# Binder design against Xenorhabdus VapA

The target is the virulence associated protein VapA from Xenorhabdus.

Target sequence: MSAEINESEIKLQIVQAFSTAMKDKLDQNKIDEICKAFVLIESGGFYKASFKISSLIFKTYITVYLSSTDRTFNGKGDALGTPGKGKYWGTCYTSDYGKLLRYTTNYWANTFVATAGILFFDEHNSLLGSFIGSGVSSVVSGCAGEGAWDAIE

Starting binder: NEELLKEIKELQNEVNKGFGKYLRLRARRRRKGSNSEEEIKEEMRLAKKTIRMAQKLVVLHQRYLKILKSQ

Computed backbone of the complex, before any changes:
């Protein structure tokens, strides 16, 4: 049941939340660059994905699974969110799949009950990929953290 | 139900602002290294306020989804 909820609203939510979270941490030009890349990345490659979150209010653990390629991202980080677990189904977008797997070190994520978004970054805060999905959850959260995709053989 | 959806969107915006402000205060505190008890208390007050709104948002969203299923 992917994309039942208005993806345009999810994208706007993600852009607004990211911009607000990074206001004093990143230069506004960098924030604008990332948001522009996020909007444009949907014209790149896409991979069917699922996303799981476990929220402990001030800390979250996430897993993103790419079903078509059998690859898994595991992340953890600081957060603010309602306690609980959630699962979302959707799409992971990237312009360079190899770089996404090899160089992702950081993520930012936002969940609002039925909708979720994730941004994947390298160590220089360049956007490598994104996830947009919908699902079943009692989790409302905003979080940032560190993680990696499983090793490439 | 348009009235419920409007309330959800307004609350979602407020929760999102709370998340952003909390994460900024936390990042600022980590840059400084050490913070006064007053700064930590204010950070916690904001976090608690934001979580209360997020819990309300969960309830409202679940009600809205039930209404959609019943239609």
């Amino acid at each position: 049941m992917s994309a039942e909820i208005n993806e345009s609203e999810i994208k706007l939510q993600i852009v607004q939340a990211f911009s607000t979270a990074m206001k004093d941490k990143l230069d506004q030009n960098k924030i604008d660059e990332i948001c522009k890349a996020f909007v444009l990345i949907e014209s790149g490659g896409f991979y069917k994905a699922s996303f799981k979150i476990s929220s402990l209010i001030f800390k979250t653990y996430i897993t993103v699974y790419l079903s078509s390629t059998d690859r898994t991202f595991n992340g953890k980080g600081d957060a603010l969110g309602t306690p609980g677990k959630g699962k979302y189904w959707g799409t992971c977008y990237t312009s360079d799949y190899g770089k996404l797997l090899r160089y992702t070190t950081n993520y930012w994520a936002n969940t609002f009950v039925a909708t979720a978004g994730i941004l994947f970054f390298d160590e220089h805060n360049s956007l490598l990929g994104s996830f947009i999905g919908s699902g079943v959850s009692s989790v409302v959260s905003g979080c940032a953290g560190e993680g990696a995709w499983d090793a490439i053989e | 139900n348009e009235e419920l959806l409007k309330e959800i969107k307004e609350l979602q915006n407020e929760v999102n602002k709370g998340f952003g402000k909390y994460l900024r205060l936390r990042a600022r505190r980590r840059r400084k290294g050490s913070n006064s008890e007053e700064e930590i208390k204010e950070e916690m007050r904001l976090a608690k306020k934001t979580i209360r709104m997020a819990q309300k948002l969960v309830v409202l969203h679940q009600r809205y989804l039930k209404i959609l299923k019943s239609q």

All structures and binding effects here come from computation, not from measurement.

## 1. K9R and L46V

This mutant is predicted to be tolerated. In the binder's first helix, Arg9 drops the salt bridge that Lys9 makes with target Glu9, so that bridge seems dispensable. Position 46, in the second helix, has no lasting target contact either way. The starting design remains the running best.

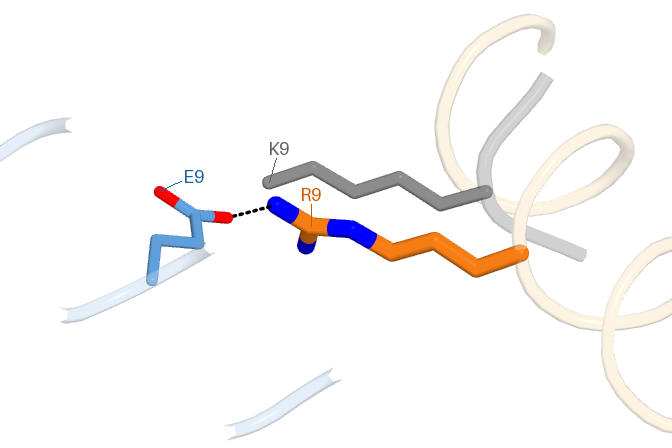
K9R near target Glu9, with the old side chain gray, the new one orange and target residues blue. Each close-up shows one of several predicted models, with close polar atoms joined by dashes; a bond that most other predictions lack is treated as absent in the text.

## 2. K9R and N16Q

We expect weaker binding from this pair. Binder Gln16 still touches target Ala17, but trades Asn16's contact with target Phe112 for a hydrogen bond to Asn110. Since K9R is tolerated in the first mutant, the longer amide is the likelier cause.

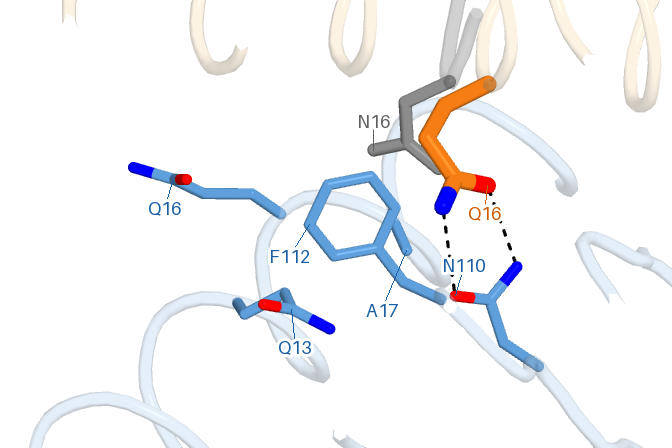
N16Q with target Ala17, Asn110 and Phe112.

## 3. Q12L and H61I

These substitutions are predicted to be severely damaging. In the running best, binder Gln12 hydrogen-bonds to target Gln13 and lies against Phe112, while binder His61 rests on target Val113. Both polar side chains become branched hydrocarbons, and the mutant cannot be placed reliably, so we cannot apportion blame.

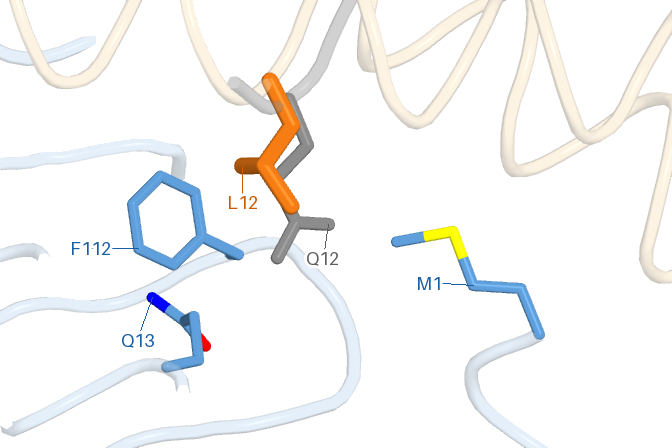
Q12L with target Gln13 and Phe112.

## 4. Q12L and T50A

Again, the prediction is weaker binding, with no dependable model of the complex. Shrinking binder Thr50 may remove packing against target Leu80, although Leu12, shared with the previous mutant, is also suspect.

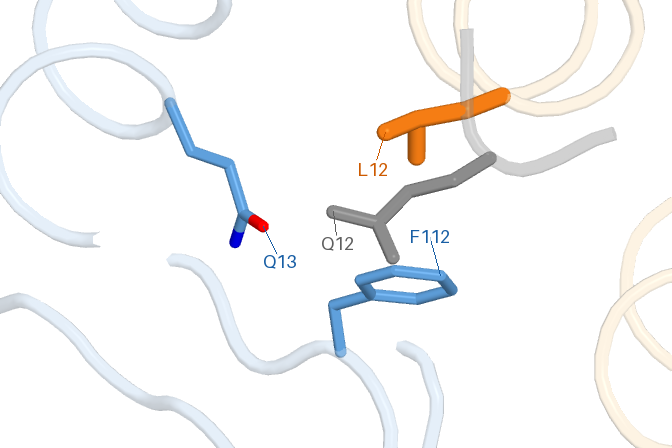
Q12L beside target Gln13 and Phe112.

## 5. Y22F and A47L

This combination is predicted to be very harmful. Binder Tyr22 and Ala47 meet target Phe58 and Leu80 from opposite helices. One loses a hydroxyl and the other gains bulk, which might crowd their shared patch, but the mutant's position is too uncertain to tell.

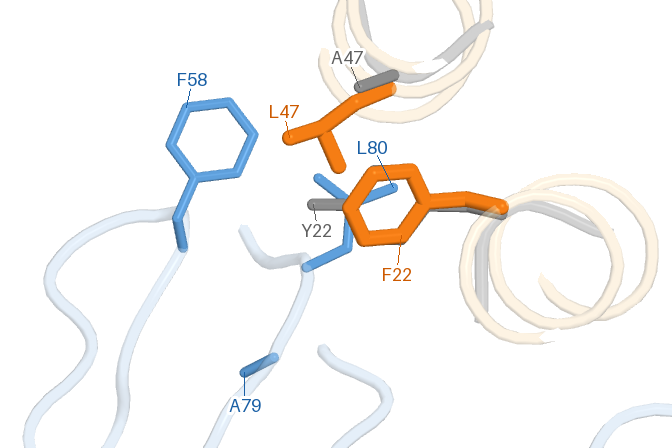
Y22F and A47L laid onto the earlier design's pose, with target Phe58 and Leu80.

## 6. N13T and G20M

Much weaker binding is predicted, and no clear binding mode emerges. In the running best, binder Asn13 only grazes target Gln16, and binder Gly20 just reaches target Thr20 and Ala21. Glycine may permit a close approach that methionine obstructs.

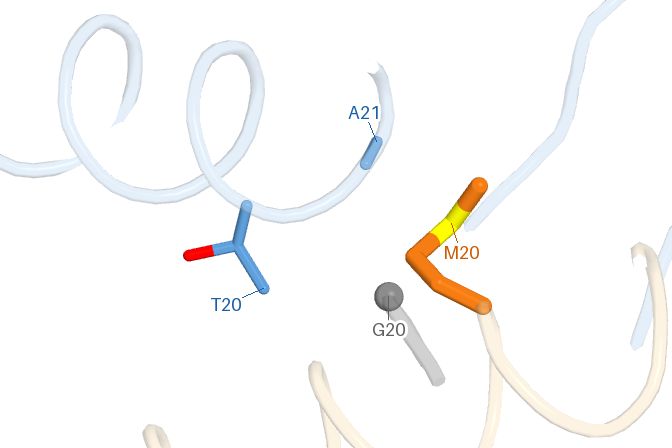
G20M facing target Thr20 and Ala21.

## 7. K9H and I51V

Both changes together are predicted to be harmless, and the running best stands. Binder His9 gives up the salt bridge to target Glu9. The shorter Val51 loses target Ile57 and Gly81 but keeps Leu80, which seems sufficient. Binder Gln12's hydrogen bond to target Gln13 also disappears without apparent cost.

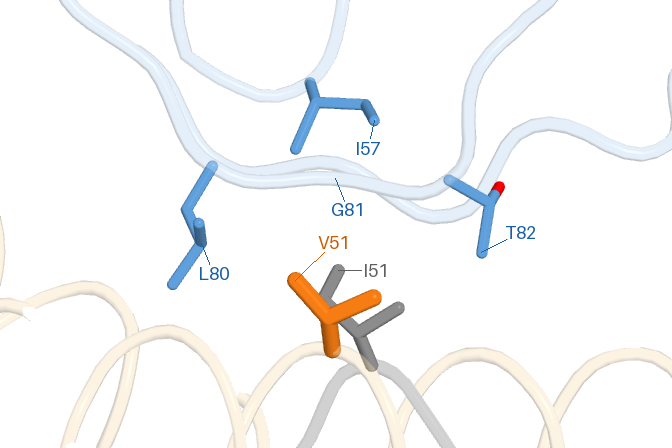
I51V with target Ile57, Leu80 and Gly81.

## 8. G20V and Y22W

The predicted damage here is large, and the complex cannot be modelled with confidence. Valine adds bulk opposite target Thr20 and Ala21, while tryptophan enlarges the ring that meets target Phe58 and Leu80. Either could cause crowding.

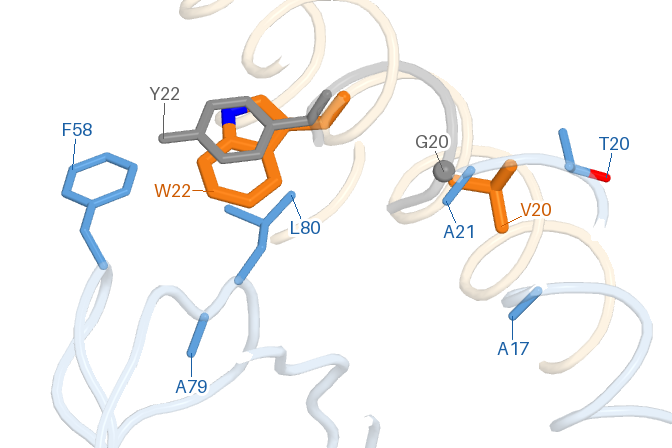
G20V and Y22W with target Thr20, Ala21, Phe58 and Leu80.

## 9. N16D and R26T

This mutant is predicted to bind far more weakly. Aspartate puts a charge where binder Asn16 touches nonpolar target Ala17 and Phe112, and threonine cannot reproduce binder Arg26's salt bridge with target Asp78. Without a trustworthy structure, both explanations remain open.

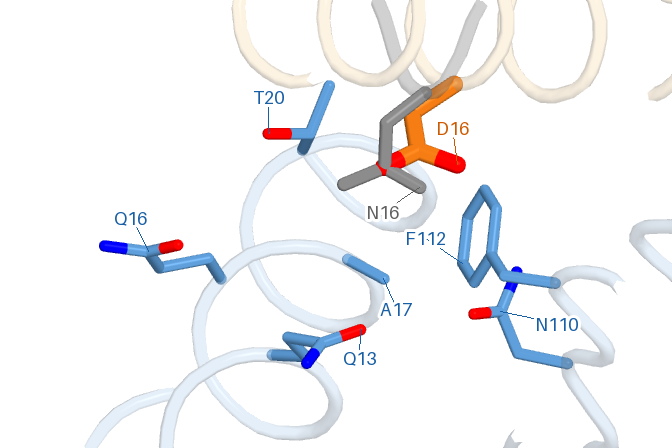
N16D with target Ala17, Asn110 and Phe112.

## 10. K9R and R30Q

Predicted binding is essentially unchanged, so we keep the running best. Binder Arg9 and Gln30 only brush target Glu9 and Asp78, respectively, where the original residues form salt bridges. Such bridges often contribute little when exposed to water.

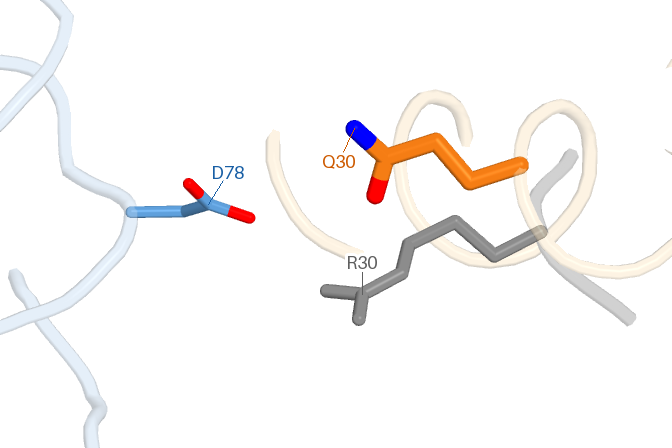
R30Q near target Asp78.

## 11. H61E and Q62K

This pair is predicted to be highly advantageous and becomes the running best. Near the end of the binder's second helix, Glu61 keeps histidine's contact with target Val113 and adds a hydrogen bond to its backbone. Binder Lys62 hydrogen-bonds to target Ser138, which Gln62 scarcely reaches.

A carboxylate is a good acceptor for backbone NH groups, and lysine is a long, flexible donor. Together they plausibly anchor the helix to these target loops, though we cannot separate their contributions.

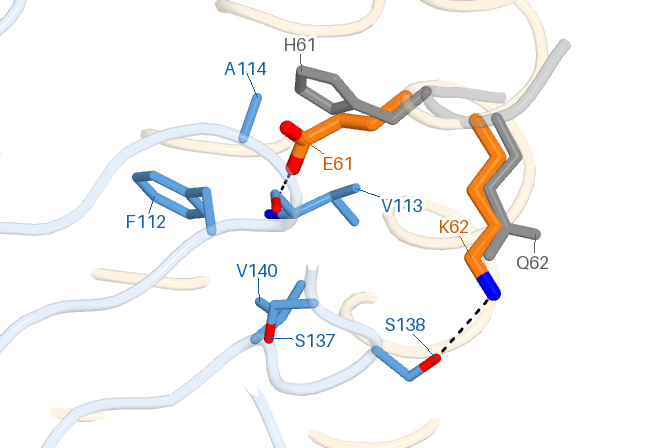
H61E and Q62K with target Val113, Ala114 and Ser138.

## 12. Q12M and R30D

The substitutions are predicted to be tolerated but are not carried forward. Binder Met12 lies against target Gln13 and Phe112, so this position need not be polar; if leucine is the problem in the earlier mutants, its branching may be why. Binder Asp30 puts a like charge near target Asp78, further suggesting that Arg30's bridge matters little.

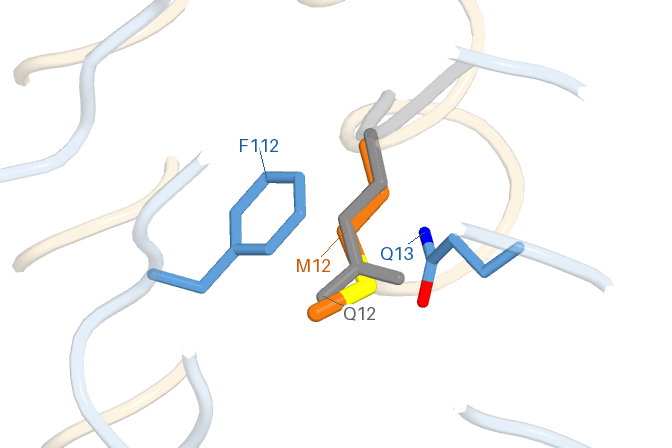
Q12M with target Gln13 and Phe112.

## 13. N16Q and A47L

We see a steep fall in predicted binding, with no reliable placement. In the running best, binder Asn16 touches target Ala17 and hydrogen-bonds to Asn110, while binder Ala47 meets target Phe58 and Leu80. Both substitutions add length, and each appears in an earlier weakened mutant, so both sites may be short of room.

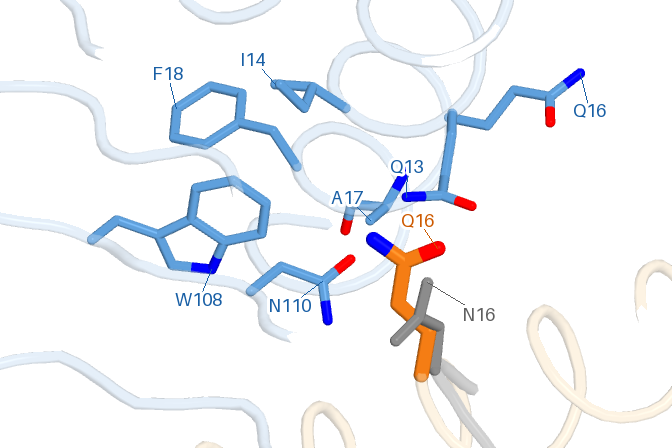
N16Q laid onto the earlier design's pose, with target Gln13, Ala17 and Asn110.

## 14. L57M and E61Q

These are predicted to be strongly harmful. Binder Met57 keeps leucine's contact with target Phe112 and adds Val140. Binder Gln61 still touches target Val113 but loses the backbone hydrogen bond. That points toward the carboxylate being important, although methionine is not cleared.

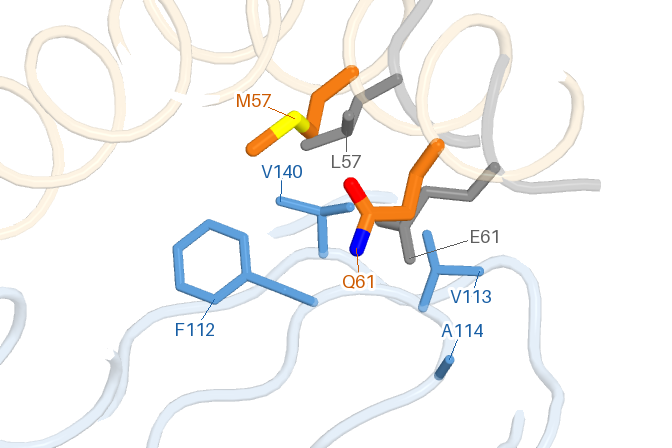
L57M and E61Q with target Phe112, Val113 and Val140.

## 15. F19Q and L23F

This mutant is predicted to bind more tightly and takes over as the running best. Binder Gln19 gives up phenylalanine's contacts with target Val140, Ser141 and Gly142, but stays against Leu80 and hydrogen-bonds to its backbone. One turn along, binder Phe23 keeps leucine's contacts with target Asp78 and Ala79, exchanging Cys143 for Leu80.

In effect, the aromatic ring moves along the helix, perhaps covering the target strand while the amide satisfies its backbone. Neither substitution is tested alone.

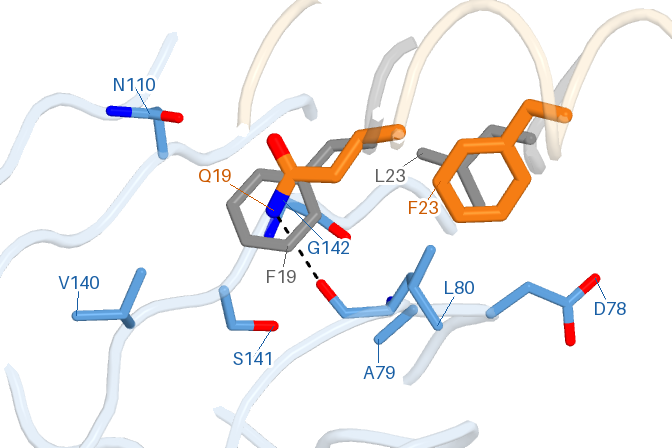
F19Q and L23F with target Asp78, Ala79, Leu80 and Val140.

## 16. A47W and E61I

Binding is predicted to be much weaker, and the mutant's placement is unresolved. Tryptophan may be too large where binder Ala47 meets target Phe58. Isoleucine's side chain cannot make the hydrogen bonds that binder Glu61 now forms with the backbone of target Val113 and Ala114.

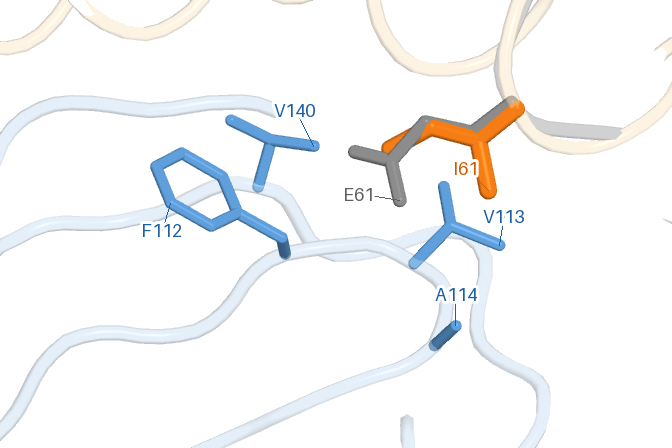
E61I laid onto the earlier design's pose, with target Phe112, Val113 and Ala114.

## What this target wants

The best design is mutant 15, carrying F19Q, L23F, H61E and Q62K. It is predicted to bind much more tightly than the start, with a confidently modelled interface.

Final binder: NEELLKEIKELQNEVNKGQGKYFRLRARRRRKGSNSEEEIKEEMRLAKKTIRMAQKLVVLEKRYLKILKSQ

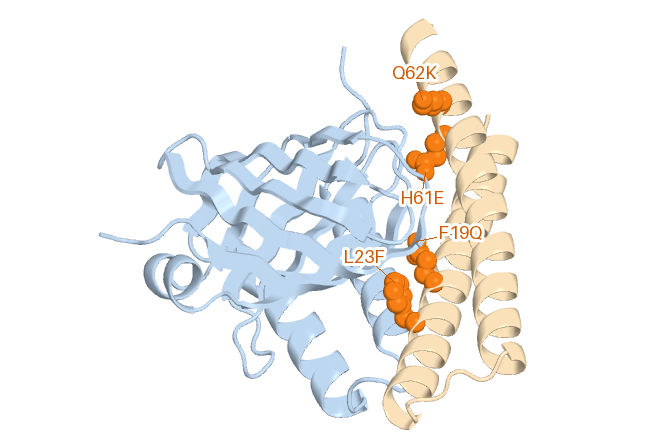
The final complex, with the target pale blue, the binder pale orange and the changed side chains as orange spheres.

The predictions favor nonpolar packing combined with well-placed hydrogen bonds. Binder Tyr22, Phe23, Met44, Ala47, Thr50 and Ile51 cover the target's Phe58 and Leu80 patch, while binder Ala54, Leu57 and Val58 meet the surface around target Phe112, Val113 and Val140. The favored polar partners are binder Glu61 for the backbone of target Val113 and Ala114, Lys62 for Ser138, Gln19 for the Leu80 backbone, and the short Asn16 for Asn110.

Binder positions 9 and 30 appear forgiving, and valine is accepted at 51. With the caution that every substitution is tested in a pair, the predictions favor keeping Tyr22 and Arg26, and avoiding leucine at 12, glutamine or aspartate at 16, added bulk at 20 and 47, and loss of the carboxylate at 61.